# Fitting a minibinder to a glutaredoxin surface

The surface covered by this binder ran from a loop bearing a lysine, a tyrosine and a cysteine into a helix that displayed a proline, another tyrosine, an isoleucine and two arginines. It belonged to a glutaredoxin domain-containing protein from Petrosaviidae.

Target sequence: MAPRGAPSAAALLRRRTAAPLASAAALLMLLWLSPEPAGAVNSAAAFVQNAVYSNRIAIFSKSYCPYSIRAKRIFRQLQEKPFVVELDRRVDGWEIQNVLLDLVGRSTVPQVFVNGQYIGGSDETVKALKNGQLEKLLGRSRSY

Starting binder, 63 residues: QRILTDKERHIIRFMRYLKESGDIDDFAKAYLKAIGDKLGLDFDPDNVTPEILDALIEKVKNA

Predicted structure:
Amino acid sequence: MAPRGAPSAAALLRRRTAAPLASAAALLMLLWLSPEPAGAVNSAAAFVQNAVYSNRIAIFSKSYCPYSIRAKRIFRQLQEKPFVVELDRRVDGWEIQNVLLDLVGRSTVPQVFVNGQYIGGSDETVKALKNGQLEKLLGRSRSY
Amino acid sequence: QRILTDKERHIIRFMRYLKESGDIDDFAKAYLKAIGDKLGLDFDPDNVTPEILDALIEKVKNA
């Protein structure tokens, strides 16, 4: 029922402010109805949440970045079809990078998520492939 | 003395890694060939030398 990583602390702290003004209450309710981090750019934050939670694999990338290309190739070699967000080809790419910085502490590319779990960048993806963690997250560790 | 774009910085960082490591796999060969074709540097992708990588880096810096 509740989404993974359901927010609450920031929203609860906002409810502890002094008596709400009608217009302020309307704005706070809009923030509650949007699954956004507090203080973030709401459309970019909503996009990132949807990309991460609605896709088996989400990769935030730049089309010219060789490390991003390598990360995508790893999944292609596993015959996976990642959902790829090419930040260099989006008008809001810089906003998305800022959301990623707030979310995972890094704004570099690539940023790789598998089944909602943050893997990291290119080095972490290669490491997860080599140590079998990537296949476990993809549900491939079972054999017949 | 120009400021490099984000694209140029990403490309150069990778080329320096390849020069230092010598680990030039099929992905790296295809990537370097695509850059060379774009920048007008012809080379054999199956024989990438440190000198070719240095030449590619300079082409990127001066593009």

None of these binders was made or tested, so every structure and binding effect described here is a prediction.

In the starting binder's first helix, Asp6 formed a salt bridge with target Lys62 and a hydrogen bond with target Tyr64. Binder Lys7 also lay against Tyr64, while His10 met the target's Cys65 and Phe14 covered its Pro66 and Tyr67. From the binder's second helix, Phe27 and Tyr31 reached the target's helix. Each candidate was compared with the reference, meaning the best design up to that point.

## 1. Phe27Val

Phe27Val produced weaker predicted binding than the starting design. The binder's phenylalanine had rested against target Pro66, Ile69, Arg70 and Arg73, whereas the valine variant could not be placed reliably on the target. A short, branched side chain probably could not span that patch.

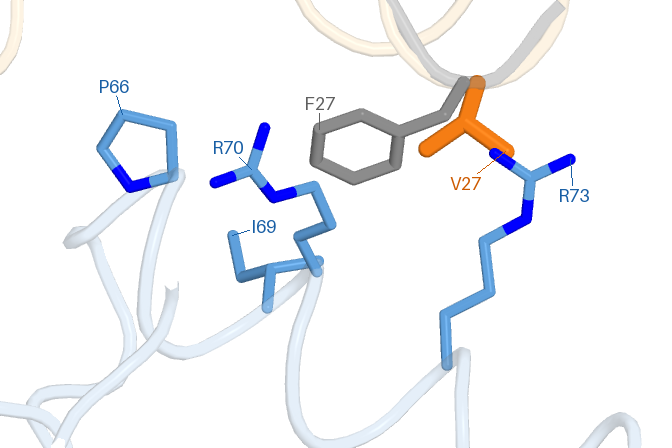
Phe27Val laid onto the earlier design's pose, with the old side chain in gray, the new one in orange and target Pro66, Ile69, Arg70 and Arg73 in blue. These views use one predicted model apiece and draw its polar contacts as dashes; some don't hold up in repeat predictions, and the text doesn't count them.

## 2. Phe27Tyr

Modelling suggested that Phe27Tyr left affinity lower than before. Tyrosine kept the aromatic ring, yet no dependable bound arrangement emerged. Its added hydroxyl may have been hard to accommodate where phenylalanine had fitted. The starting design remained the reference.

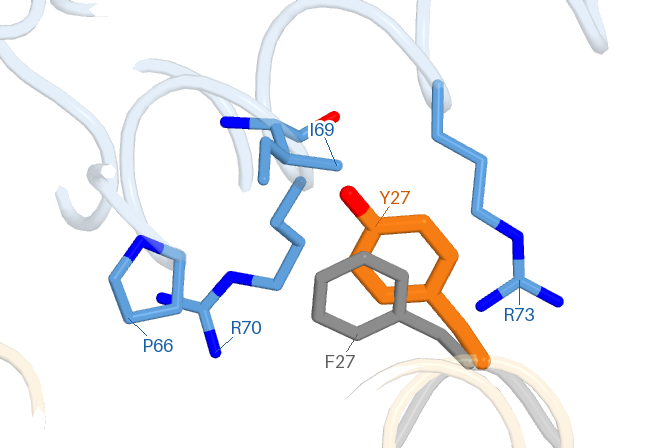
Phe27Tyr overlaid on the earlier pose, beside target Pro66, Ile69, Arg70 and Arg73.

## 3. Ala30Glu

Computed binding by the Ala30Glu variant surpassed that of the reference. Alanine, in the binder's second helix, had made no lasting contact with the target. Glutamate had the length and negative charge to form a salt bridge with target Arg73, a likely source of the gain. The mutation was carried forward.

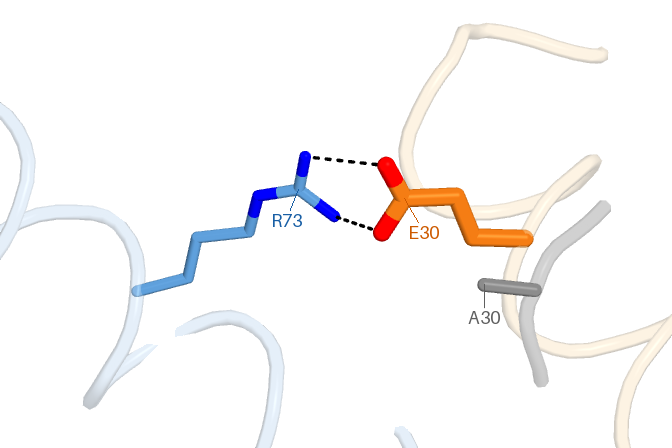
Ala30Glu with target Arg73.

## 4. Ile35Gln

What Ile35Gln produced was much tighter predicted binding. Neither side chain at this second-helix position touched the target consistently, so the contacts did not explain the result. An indirect effect on the binder's own fold was one possibility. The reference now carried Ala30Glu/Ile35Gln.

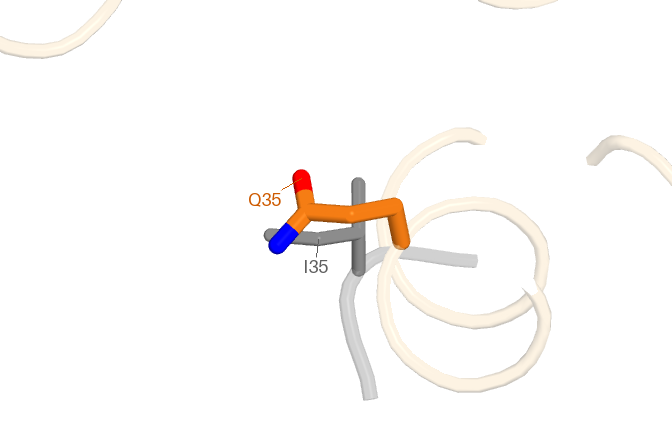
Ile35Gln, with no target residue near enough to be drawn.

## 5. His10Glu

The calculations suggested that His10Glu left affinity far lower than before. Histidine had sat against target Cys65, but glutamate leaned on target Tyr64 instead. Binder Arg13 picked up contact with target Tyr67, while binder Asp6 lost its salt bridge to Lys62 and both its hydrogen bond and its packing with Tyr64. Those losses, a helical turn away from the mutation, plausibly outweighed the new contacts.

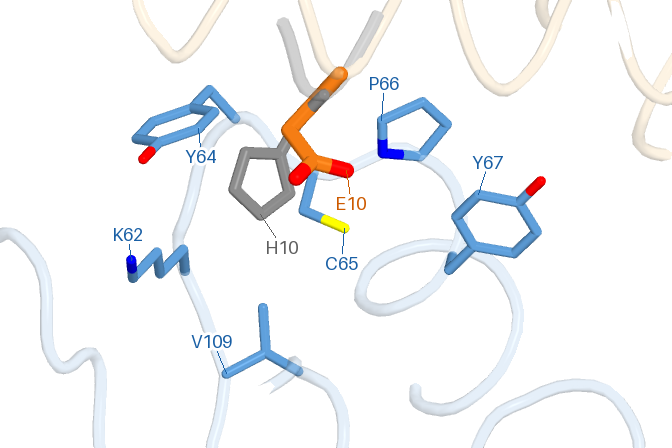
His10Glu among target Lys62, Tyr64, Cys65, Pro66, Tyr67 and Val109.

## 6. Asp6Leu

Predicted binding by the Asp6Leu variant trailed far behind that of the reference. Aspartate had engaged target Lys62 and Tyr64, and with leucine the binder had no trustworthy placement. Although similarly shaped, leucine's side chain offered neither a charge nor a hydrogen-bond acceptor, which probably accounted for the loss.

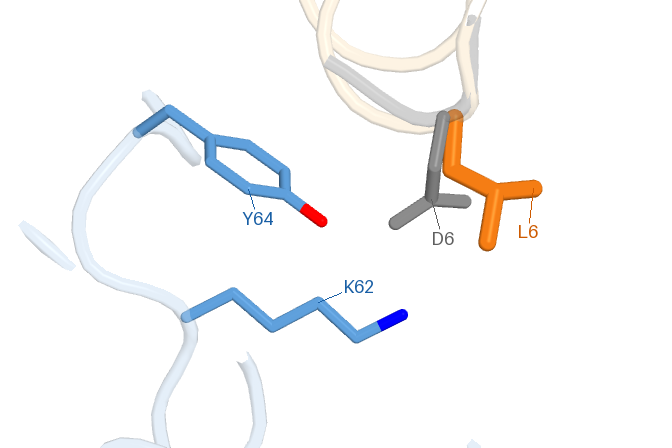
Asp6Leu superimposed on the earlier pose, near target Lys62 and Tyr64.

## 7. His10Arg

His10Arg gave much weaker modelled binding. The complex became too uncertain to show what replaced histidine's contact with target Cys65. A long, positively charged arginine may have been a poor match for a spot occupied by a compact ring.

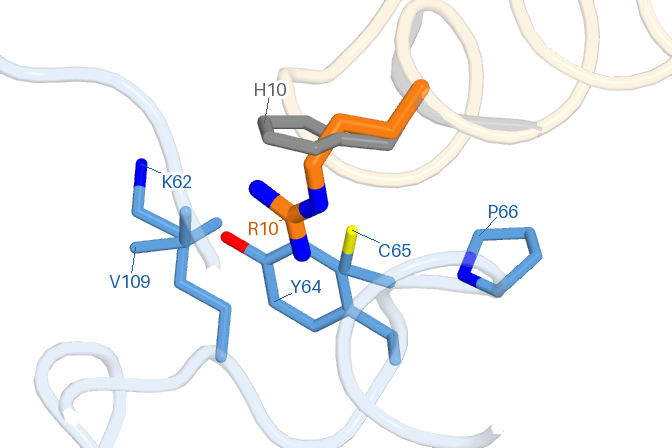
His10Arg laid onto the earlier pose, with target Lys62, Tyr64, Cys65, Pro66 and Val109.

## 8. Ile11Val

Modelling suggested that Ile11Val left affinity about where it was. Both side chains only grazed target Tyr64 and Pro66 from the binder's first helix, so trimming one carbon apparently cost little. With no clear gain, the reference kept Ile11.

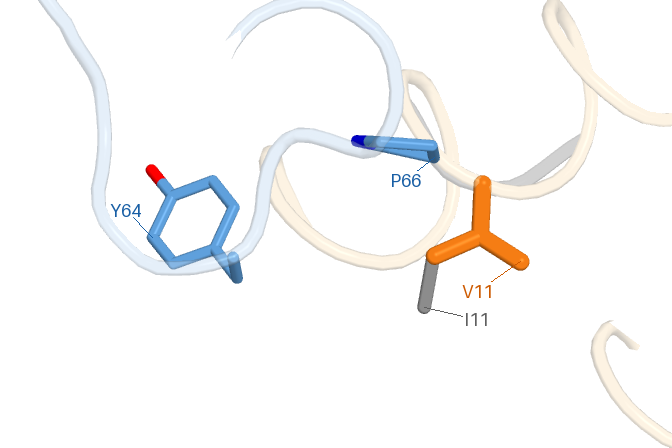
Ile11Val beside target Tyr64 and Pro66.

## 9. Asp6Val

Computed binding by the Asp6Val variant fell far short of the reference. Valine could not reproduce aspartate's salt bridge to target Lys62 or its hydrogen bond to Tyr64, and no convincing complex resulted. As with leucine, a hydrocarbon side chain seemed unable to stand in for those polar interactions.

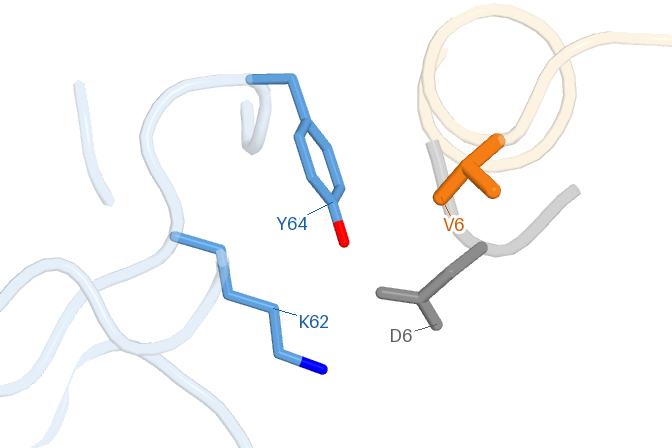
Asp6Val with target Lys62 and Tyr64.

## 10. Phe14Ile

What Phe14Ile produced was a large drop in predicted binding. The binder's ring had covered target Pro66 and Tyr67, and without it the binding geometry was unresolved. Flat aromatic faces tend to fit well against proline and tyrosine, so isoleucine likely preserved the greasiness but lost the shape.

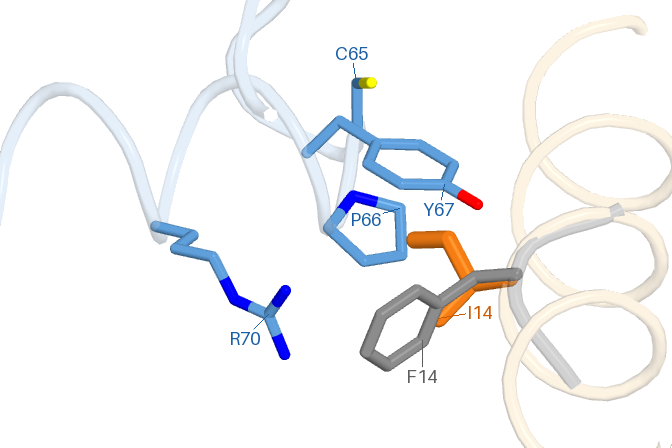
Phe14Ile overlaid on the earlier pose, facing target Cys65, Pro66, Tyr67 and Arg70.

## 11. Phe27Gln

The calculations indicated that Phe27Gln left affinity much lower than before. In the current reference, binder Phe27 lay against target Ile69, Arg70 and Arg73, but this candidate could not be positioned with any certainty. Flexible, polar glutamine presumably lacked the broad nonpolar face that suited the patch.

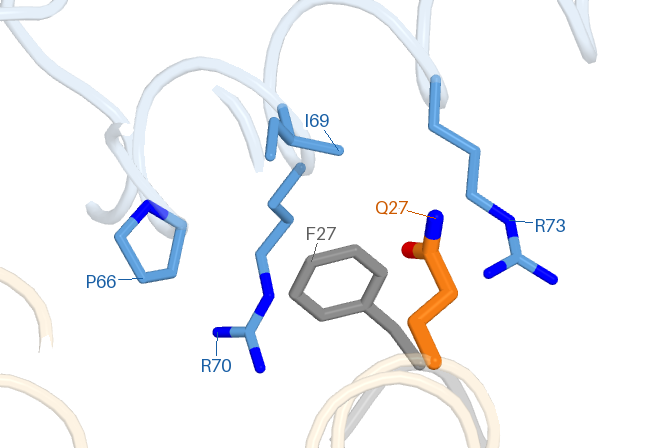
Phe27Gln superimposed on the earlier pose, with target Pro66, Ile69, Arg70 and Arg73.

## 12. His10Ile

Modelled binding by the His10Ile variant trailed the reference by a wide margin. Isoleucine retained contact with target Cys65 and added Tyr64, yet binder Asp6 again lost its hold on target Lys62 and Tyr64. Extra local packing appeared to be poor compensation for disturbing that neighbour.

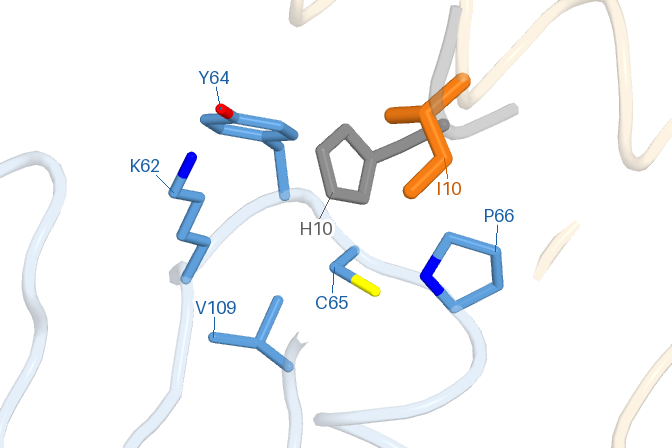
His10Ile among target Lys62, Tyr64, Cys65, Pro66 and Val109.

## 13. His10Asp

His10Asp produced far weaker predicted binding. Where histidine had rested on target Cys65, the shorter aspartate merely brushed Tyr64, Cys65 and Pro66, and binder Asp6 lost the same interactions. Acidic, basic and nonpolar replacements had all fared badly, suggesting that histidine's particular shape and polarity helped seat this helix against the target's loop.

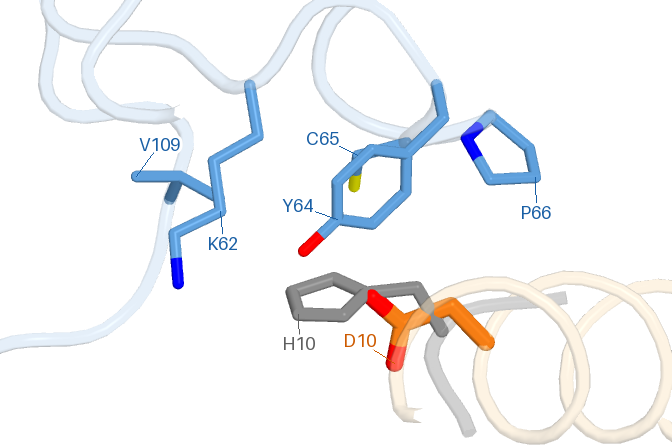
His10Asp near target Lys62, Tyr64, Cys65, Pro66 and Val109.

## 14. Asp6Arg

Modelling suggested that Asp6Arg left affinity far below that of the reference. The mutation reversed the charge that had paired with target Lys62, and no reliable complex was obtained. Repulsion may have contributed, but the uncharged replacements had also done very poorly, pointing to the missing carboxylate as the common cause.

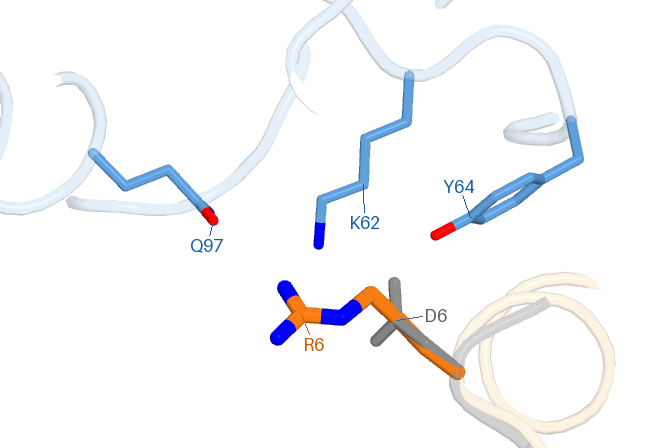
Asp6Arg laid onto the earlier pose, with target Lys62, Tyr64 and Gln97.

## 15. Glu30Leu

Computed binding by the Glu30Leu variant trailed that of the reference. The salt bridge with target Arg73 gave way to a glancing contact. Glutamate had now outperformed both alanine and leucine, which suggested that its charge mattered more than its bulk. The binder kept Glu30.

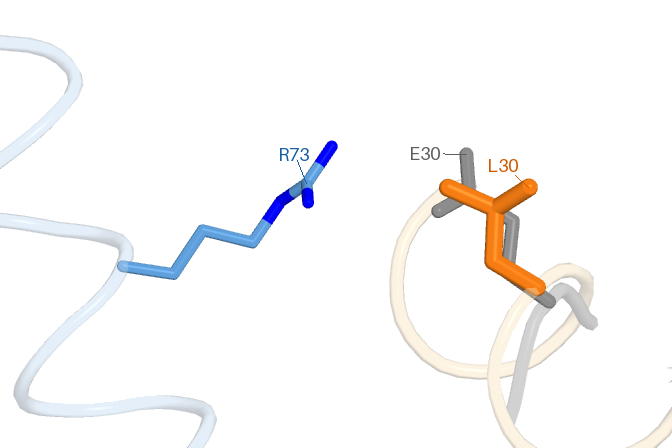
Glu30Leu beside target Arg73.

## 16. Tyr17Asp

What Tyr17Asp produced was far tighter predicted binding. The tyrosine in the binder's first helix had scarcely met target Tyr67, whereas aspartate sat against it and formed a hydrogen bond. Binder Ile11 also settled onto target Pro66. The smaller residue may have allowed a closer fit while giving the target's hydroxyl a partner. The mutation was kept.

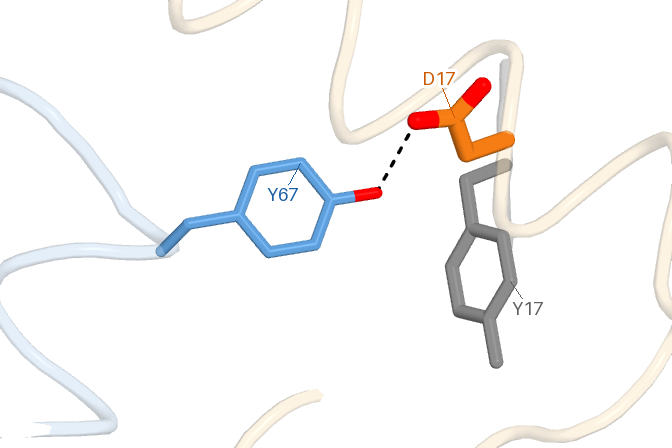
Tyr17Asp with target Tyr67.

## The final design and what this target wants

The best design overall was Tyr17Asp/Ala30Glu/Ile35Gln. Its predicted binding was far better than that of the start, and its interface was modelled with confidence.

Final sequence: QRILTDKERHIIRFMRDLKESGDIDDFAKEYLKAQGDKLGLDFDPDNVTPEILDALIEKVKNA

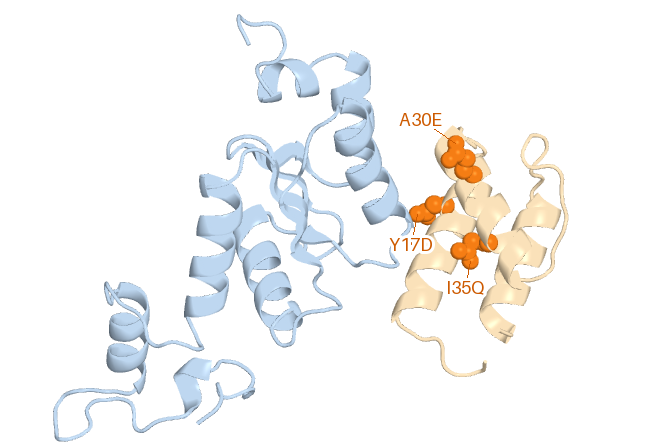
The whole final complex, with the target in pale blue, the binder in pale orange and the side chains that differ from the start as orange spheres.

The predictions favored an aromatic centre flanked by well-placed acidic residues. In the centre, binder Phe14 covered target Pro66 and Tyr67, while binder Phe27 spanned Pro66, Ile69, Arg70 and Arg73. Around them, binder Asp6 paired with target Lys62 and Tyr64, Asp17 with target Tyr67, and Glu30 with target Arg73. Binder His10, which touched target Tyr64 and Cys65 in the final complex, was preferred to every replacement tried.

Elsewhere on the binder, glutamine was strongly favored over isoleucine at position 35, for reasons the contacts did not reveal. Position 11 tolerated valine, though that comparison came before Asp17 was present. Lys7 and Tyr31 contacted target Tyr64 and Pro66 respectively, but were never varied.

The predictions argued against nonpolar or positive residues at binder position 6, small or aliphatic residues at position 30, and changes at position 10 that dislodged Asp6. They also favored leaving both phenylalanines in place: isoleucine was no substitute at position 14, and even tyrosine fell short at position 27.